User: The target is a nuclear transport factor 2 family protein from a Chloroflexota bacterium: MPIDEQELIDLQNDWMDAWQRQDRARLEVILAPEFTLTSARTDQLVDRAEWLRLLDAVKAESFAYSEFRIDVFGDAAVVRSRLTQVATVGDQRWDATFALTDVWIRRHGRWQVVARHSSNPPSQAFTD

The starting binder is a nanobody: EVQLVESGGGLVQAGGSLRLSCVASGINVSNGLLAWYRQPPGNERDWVATIGGFFIIYADSVKGRFTVSRDNAKNTLYLQMNSLEPEDTATYYCWDAFTNIWGQGTLVTVSS

Structure prediction before any mutation:
């Protein structure tokens, strides 16, 4: 596996590990200042500050990535994956599976994520 | 001061539809982590649905019948309830997870 691809896989996992630990300092290193997220499940753009605010109310219980596909274009990369995540908000615990596209940019010798798009996996989309 | 005010409850026949509103002040619905709960008469409060910036999740008992949405310009959260059943009879509350503030509730009665 190319070095950049392995580094991006490690960063994908480190992002979720840092969320689970509520490590804001590490998340601010991983998330680019211009980070945004869109979702097929809602109608809004989520910026970096809004994403980081999740630490105040969402307890990330566990996660697992699978089905990585990584395309590197110099200092840009597109990472596609599947993520299963268990979380708690208030008294409700639930899990969700996402099909993800993440865009990473390398600047000053390191990768930061600049965009995430989250959608339903095809098999789960047909059960509702 | 953070306030959530529900409205739109009432009496409806089984099979009918109703839309509930939750108007927020002191927070923005657009970046909130908000939920609908309901309390059937004489019973504990049950979770109905949660909406965040990038996800919407429903209780199994309402999937396919209920839809959560929001209107950011009106700072309002909605619950569209279709194919209503007598078991849906309850006081419905909205809740903001970030502030732990609850609305006062709106009563929905579904007759058979």
């Amino acid at each position: 596996m190319p070095i950049d691809e392995q580094e991006l896989i490690d960063l994908q996992n480190d992002w979720m590990d840092a969320w689970q630990r509520q490590d804001r300092a590490r998340l601010e290193v991983i998330l680019a200042p211009e980070f945004t997220l869109t979702s097929a499940r809602t109608d809004q753009l989520v910026d970096r500050a809004e994403w980081l605010r999740l630490l105040d109310a969402v307890k990330a219980e566990s996660f697992a990535y699978s089905e990585f596909r990584i395309d590197v274009f110099g200092d840009a990369a597109v990472v596609r994956s599947r993520l299963t995540q268990v979380a708690t908000v208030g008294d409700q615990r639930w899990d969700a599976t996402f099909a993800l596209t993440d865009v990473w940019i390398r600047r000053h010798g390191r990768w930061q994520v600049v965009a995430r798009h989250s959608s339903n996996p095809p098999s789960q989309a047909f059960t509702d | 001061e953070v306030q959530l005010v529900e409205s739109g409850g009432g009496l409806v026949q089984a099979g009918g539809s109703l839309r509930l509103s939750c108007v927020a002040s002191g927070i923005n619905v657009s970046n909130g982590l908000l939920a609908w709960y309901r309390q059937p008469p004489g019973n504990e409060r049950d979770w109905v649905a949660t909406i965040g910036g990038f996800f919407i999740i429903y209780a199994d008992s309402v999937k396919g019948r209920f839809t959560v949405s929001r209107d950011n310009a009106k700072n309002t959260l909605y619950l569209q309830m279709n194919s209503l059943e007598p078991e849906d009879t309850a006081t419905y509350y909205c809740w903001d997870a970030f502030t732990n503030i609850w609305g006062q509730g709106t009563l929905v009665t579904v007759s058979s």

How does it sit?

Model: Structures and binding effects alike come from computation, not measurement. Numbering is sequential along each chain, not an antibody scheme. The binder's CDR1 meets target Gln44, Glu50, Arg53 and Val89. CDR2 lies against target Leu37, Ser39, Thr42, Leu54 and Trp94, and CDR3 against target Arg53, Ala57, Val89 and Gly90. The framework reaches target Gln44, Asp91 and Gln92. Each mutant is built on and compared with the incumbent, the best design so far.

User: Binder Gly53 makes a backbone hydrogen bond to target Thr42, and binder Trp95 rests on target Val89 and Gly90. Would Gly53→Met/Trp95→Val outcompete the incumbent?

Model: Plausibly not; the predictions are evenly matched. The binder sits differently, with Met53 finding no steady partner and Val95 grazing target Phe73. The contacts don't explain the tie.

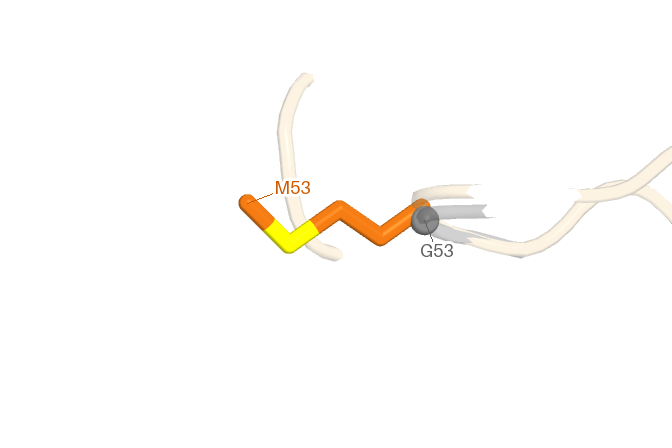
Gly53→Met, with the old binder laid onto the new pose; close-ups show old side chains gray, new ones orange and target residues blue, though none is near enough here. Throughout, dashed lines are the polar contacts of just the one model drawn; only those that persist from model to model count as bonds in the text.

User: Binder Asn31 touches target Glu50 and hydrogen-bonds to target Arg53, while binder Phe55 lies on target Trp94. Does Asn31→Ser/Phe55→Met weaken or strengthen the grip?

Model: Neither; the predicted grip is essentially unchanged. Ser31 keeps the Glu50 contact and a backbone bond to Arg53, and Met55 covers target Trp94 and Phe98. Flexible, nonpolar methionine may substitute for the ring.

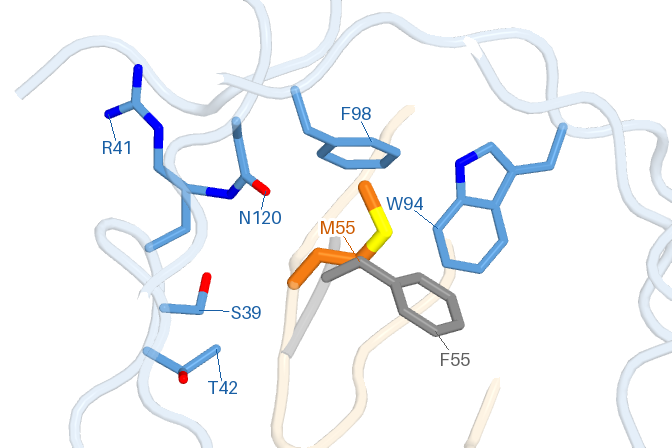
Phe55→Met near target Arg41, Trp94 and Phe98.

User: Binder Ser30's backbone bonds to target Gln44, next to Asn31's contacts with target Glu50 and Arg53. Weaker or stronger: Ser30→Leu/Asn31→Asp?

Model: Weaker, by prediction, with no reliable placement. Aspartate may be repelled by Glu50, though the leucine could also contribute.

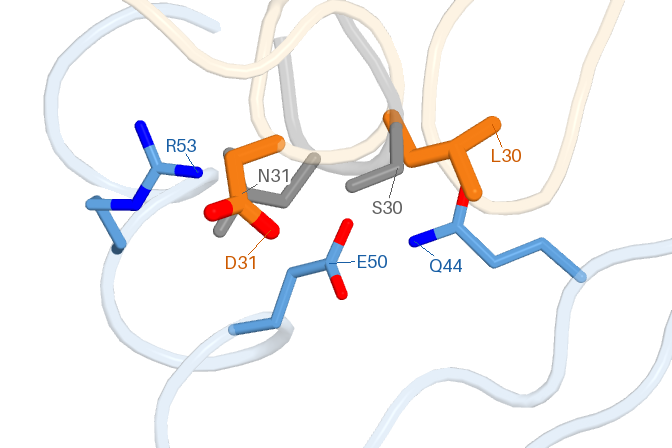
Ser30→Leu/Asn31→Asp with target Gln44, Glu50 and Arg53.

User: Binder Ser30 bonds to target Gln44, and binder Ile57 touches target Trp94. Which way does binding move with Ser30→Arg/Ile57→Ala?

Model: No directional change is predicted. Arg30 keeps the Gln44 bond, adds one to target Leu45's backbone and forms a salt bridge with target Glu50. Ala57 loses Trp94, and binder Asn31 leaves Glu50, so gains and losses may cancel.

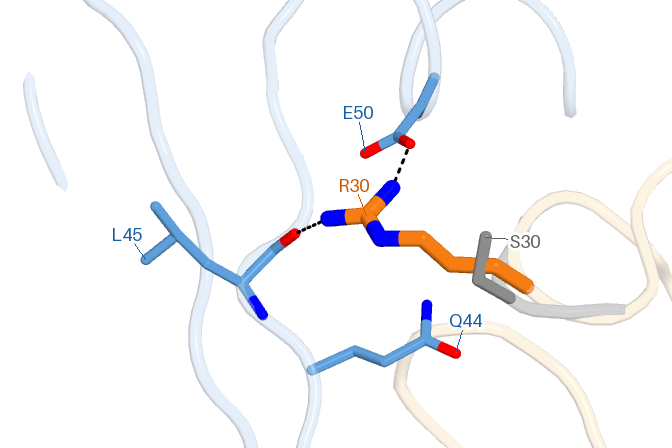
Ser30→Arg with target Gln44, Leu45 and Glu50.

User: Binder Phe98, in CDR3, leans on target Arg53 and Ala57. Does Phe98→Trp make a better binder?

Model: No, a far worse one is predicted, without a dependable pose. The double ring is probably too bulky against this helix.

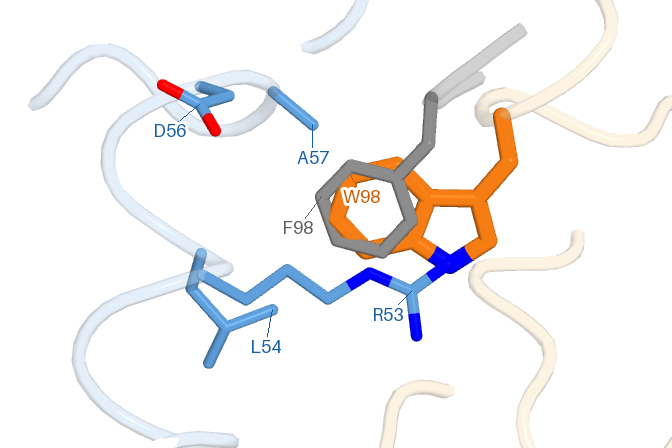
Phe98→Trp beside target Arg53, Leu54, Asp56 and Ala57.

User: Binder Gly53 bonds to target Thr42, and binder Ile57 meets target Trp94. Would Gly53→Arg/Ile57→Leu make binding worse or better?

Model: Much worse in the model, which cannot place the binder confidently. Burying a charge near target Val46 and Leu54 may be costly, but the arginine isn't tested alone.

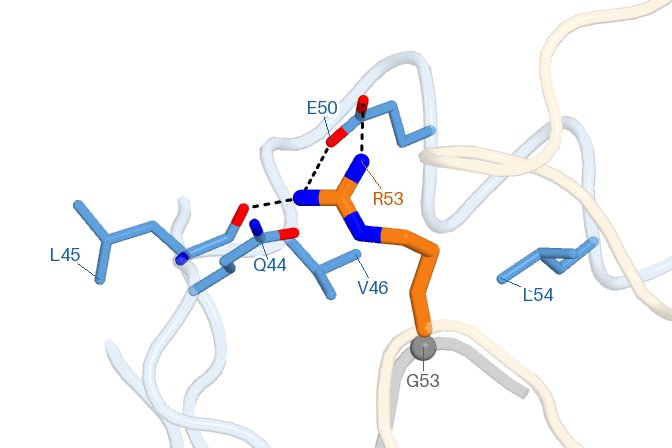
Gly53→Arg near target Val46, Glu50 and Leu54.

User: Would Gly53→Val/Phe98→Leu outcompete the incumbent? The old residues touch target Thr42 and the target's Arg53 and Ala57, respectively.

Model: Plausibly not; they come out level in prediction. The pose shifts, and Val53 takes over binder Phe54's backbone bond to target Ser39 while touching target Thr42 and Val46. Leu98 meets target Leu54 and Ala57. The binder seems to exchange contacts for comparable ones.

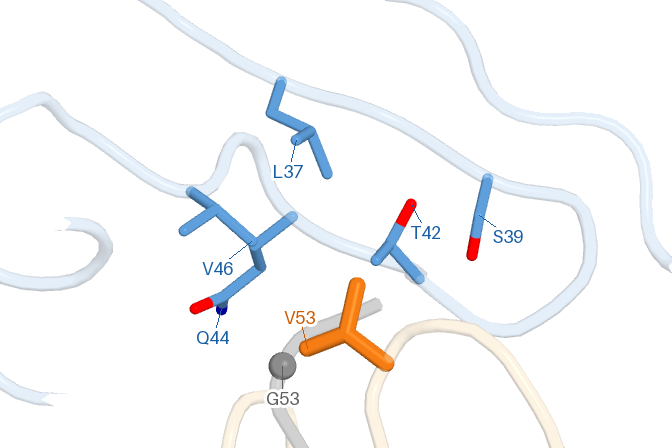
Gly53→Val with target Ser39, Thr42 and Val46.

User: Binder Leu33 touches target Val89. Binder Phe54 contacts target Leu37 and Leu54, its backbone bonding to target Ser39. Does Leu33→Tyr/Phe54→His loosen or tighten the grip?

Model: It greatly loosens the predicted grip, leaving no trustworthy pose. Tyrosine may crowd Val89, or histidine may fit poorly among the leucines; the two can't be separated.

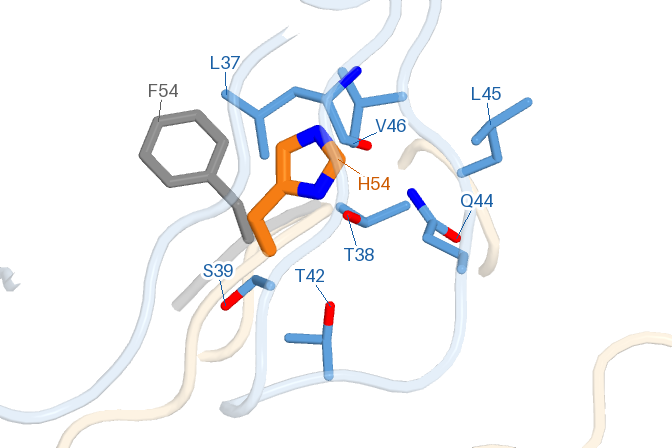
Phe54→His, laid onto the earlier design's pose, near target Leu37, Ser39 and Val46.

User: Binder Phe54 rests on those target leucines, and Phe55 on target Trp94. Weaker or stronger: Phe54→Leu/Phe55→Ile?

Model: Predicted weaker. Leu54 keeps the old contacts and adds target Trp19, while Ile55 touches target Trp94 and Phe98. However, binder Gly53 loses its bond to target Thr42. Branched side chains may seat the loop less well, despite reaching more neighbors.

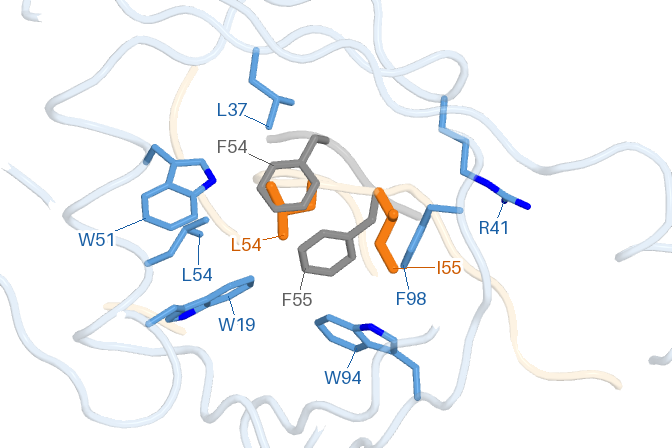
Phe54→Leu/Phe55→Ile among target Trp19, Leu37, Leu54, Trp94 and Phe98.

User: Binder Leu33 contacts target Val89, and binder Ala97 just brushes target Ala57 and Val89. Which direction does Leu33→Ala/Ala97→Leu take binding?

Model: Downward in the prediction, and the placement is uncertain. Alanine may leave a gap over Val89 that the new leucine cannot fill.

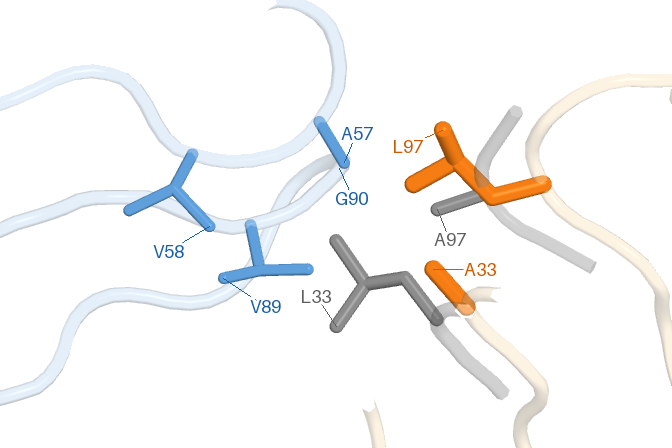
Leu33→Ala/Ala97→Leu near target Ala57, Val58, Val89 and Gly90.

User: Does Ala97→Met, at that same lightly touching position, make a better binder?

Model: No, predicted binding is about the same. Met97 settles on target Val89 and CDR2 gains nonpolar contacts, but binder Trp95 loses target Val89 and Gly90, and binder Tyr37 its bond to target Asp91. Methionine apparently displaces as much as it adds.

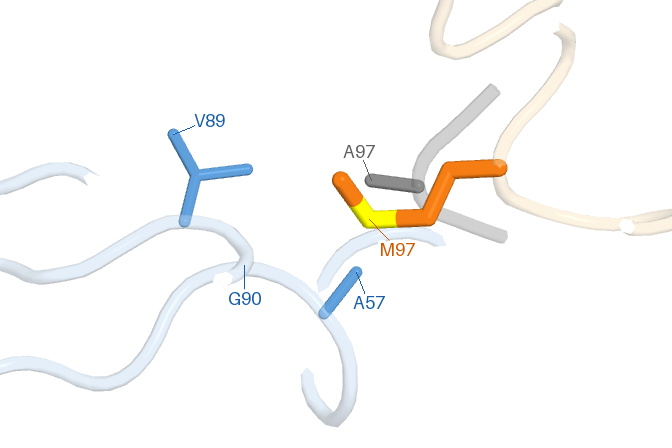
Ala97→Met with target Ala57, Val89 and Gly90.

User: Binder Phe55 lies on target Trp94. Would Phe55→Ser be worse or better?

Model: Far worse, the model suggests, with no convincing pose. Small, polar serine presumably cannot cover the tryptophan's broad face.

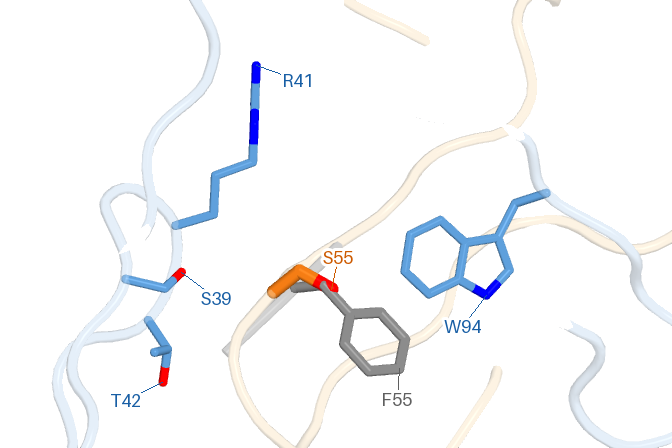
Phe55→Ser near target Ser39, Arg41, Thr42 and Trp94.

User: Binder Ser30 bonds to target Gln44, and Leu33 meets target Val89. Would Ser30→Thr/Leu33→Phe outcompete the incumbent?

Model: No, it is predicted to lose badly, and its pose is unreliable. Larger and smaller replacements for Leu33 all appear in losing mutants, suggesting a snug fit, though each comes with another mutation.

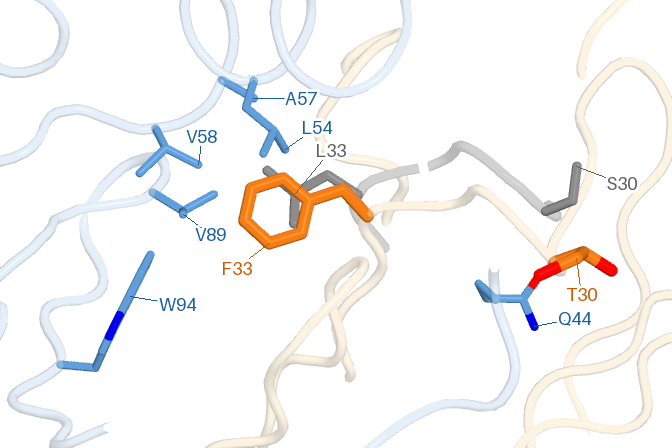
Ser30→Thr/Leu33→Phe near target Gln44, Leu54, Val89 and Trp94.

User: Binder Ile56 sits against target Thr42. Does Ile56→Leu weaken or strengthen the grip?

Model: It strengthens the predicted grip, and this mutant becomes the incumbent. Leu56 lies against target Arg41 instead. Binder Phe54 gains target Trp19 and Phe98, and Phe55 gains target Val58, although Asn31 leaves target Glu50. Moving the side chain's branch outward may let CDR2 settle deeper.

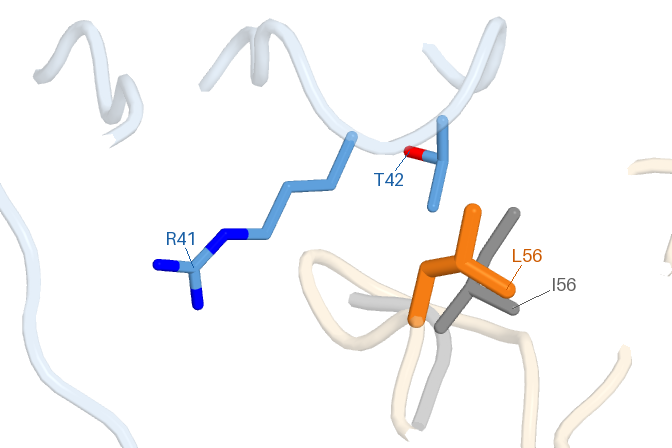
Ile56→Leu with target Arg41 and Thr42.

User: Binder Tyr58 has no steady target contact, and Ala97 only grazes target Ala57 and Val89. Weaker or stronger: Tyr58→Arg/Ala97→Met?

Model: Much weaker, as modelled. Arg58 forms a salt bridge with target Asp128 and Met97 touches Val89, but binder Leu56 loses target Arg41, Phe54 loses target Phe98, and Tyr37 loses its bond to target Asp91. Met97 alone is neutral in the starting design, which casts suspicion on the arginine, though the background differs.

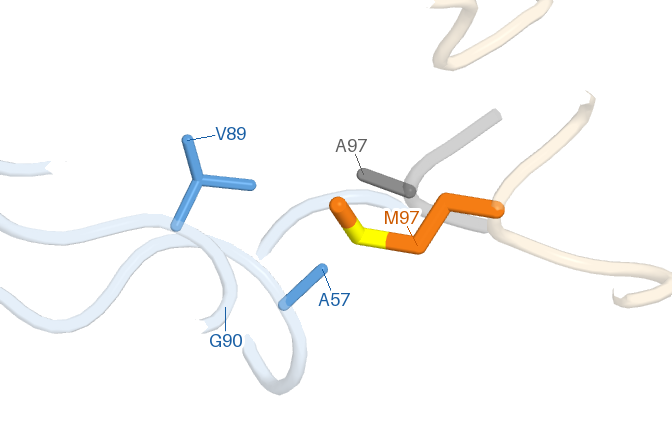
Ala97→Met beside target Ala57, Val89 and Gly90.

User: Binder Gly53's backbone now bonds to target Thr42 and Gln44. Binder Phe54 contacts target Trp19, Leu37, Leu54 and Phe98 and bonds to Ser39. Which way does Gly53→Phe/Phe54→Gln move binding?

Model: Upward: predicted binding improves, giving a new incumbent. In a shifted pose, Phe53 covers target Val46, Glu50 and Leu54 and takes the Ser39 backbone bond. Gln54 touches target Leu37 and Phe98 and hydrogen-bonds to target Ser118. The pair may work together, one supplying a ring for the nonpolar patch as the other gives one up.

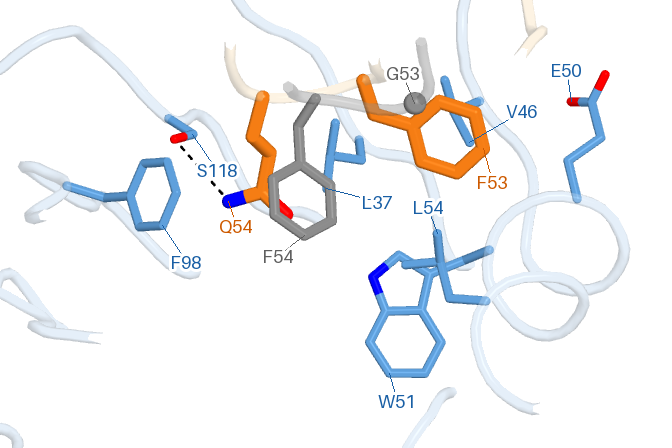
Gly53→Phe/Phe54→Gln among target Leu37, Val46, Glu50, Leu54, Phe98 and Ser118.

User: Binder Phe55 now spans target Trp94 and Phe98. Does Phe55→Leu make a better binder?

Model: No, a worse one by prediction. Leu55 keeps only Trp94, and the loop's hydrogen bonds rearrange, losing target Ser39 and Ser118 while gaining Thr42 and Gln44. Leucine probably lacks the reach to bridge both rings.

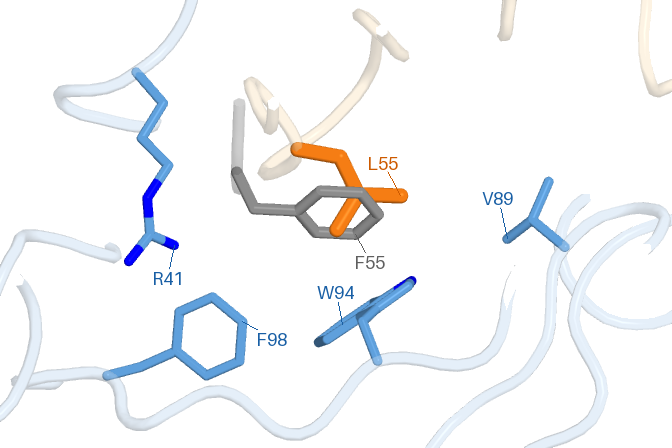
Phe55→Leu near target Arg41, Val89, Trp94 and Phe98.

User: Binder Ser30 now barely reaches target Asp43 and Gln44, and Ile57 only skims target Trp94. Would Ser30→Tyr/Ile57→Phe be worse or better?

Model: Better, in the model, so it takes over as incumbent. Tyr30 lies on Gln44 and bonds to target Leu45's backbone, while Phe57 covers target Trp94, Ala96 and Phe98. Binder Thr50 gains a bond to target Gln92, though Gln54 loses its bond to target Ser118. Both rings seem to fill underused space, and neither can take sole credit.

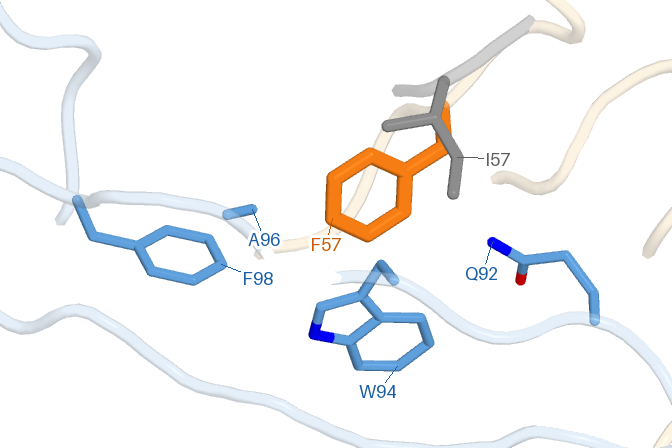
Ile57→Phe with target Gln92, Trp94, Ala96 and Phe98.

User: Binder Tyr30 holds target Gln44 and Leu45, and binder Phe98 leans on target Arg53 and Ala57. Would Tyr30→Ser/Phe98→Tyr outcompete the incumbent?

Model: No, it is expected to lose. Ser30 hardly touches Gln44, Tyr98 keeps the old partners, and binder Thr50 loses its bond to target Gln92. Removing Tyr30's contacts is a plausible cause, but the added hydroxyl at 98 could matter too.

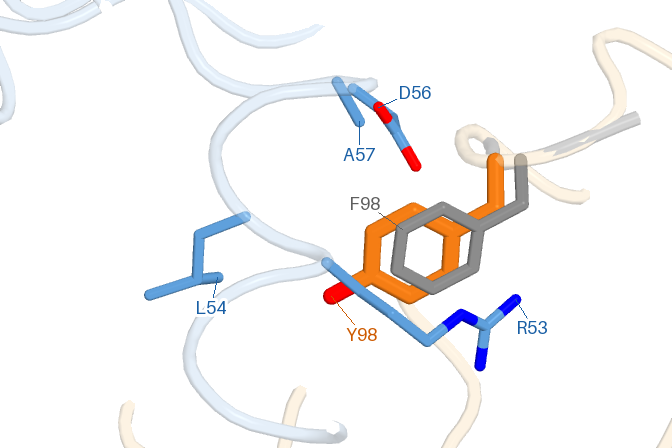
Phe98→Tyr beside target Arg53, Leu54, Asp56 and Ala57.

User: Which design is best overall, and what does this target want?

Model: The best carries Ser30→Tyr/Gly53→Phe/Phe54→Gln/Ile56→Leu/Ile57→Phe. It has a confidently modelled interface and is predicted to bind far better than the start.

Its sequence is: EVQLVESGGGLVQAGGSLRLSCVASGINVYNGLLAWYRQPPGNERDWVATIGFQFLFYADSVKGRFTVSRDNAKNTLYLQMNSLEPEDTATYYCWDAFTNIWGQGTLVTVSS

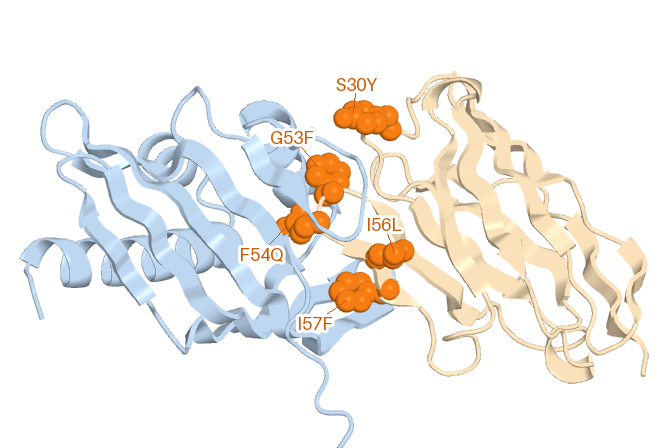
The final complex, target pale blue and binder pale orange, with side chains that differ from the start as orange spheres.

The predictions favor an aromatic CDR2. Binder Phe53 covers target Val46, Glu50 and Leu54, paired with Gln54, whose backbone bonds to target Ser39 and Arg41. Phenylalanines at binder 55 and 57 cover target Trp94 and Phe98, and leucine at 56 lies against target Arg41. Of the adopted mutations, only that leucine is shown to help alone.

Around this core, they favor binder Tyr30 on target Gln44 and Leu45, a neutral polar residue at 31 by target Glu50 and Arg53, Leu33 and Trp95 on target Val89, and a side chain no bulkier than phenylalanine at 98.

They argue most directly against serine or leucine at binder 55 and tryptophan at 98. Paired mutations also caution against replacing Leu33, aspartate at 31, and arginine at 53 or 58. A new salt bridge or extra contact is not enough in these predictions when existing contacts are lost along the way.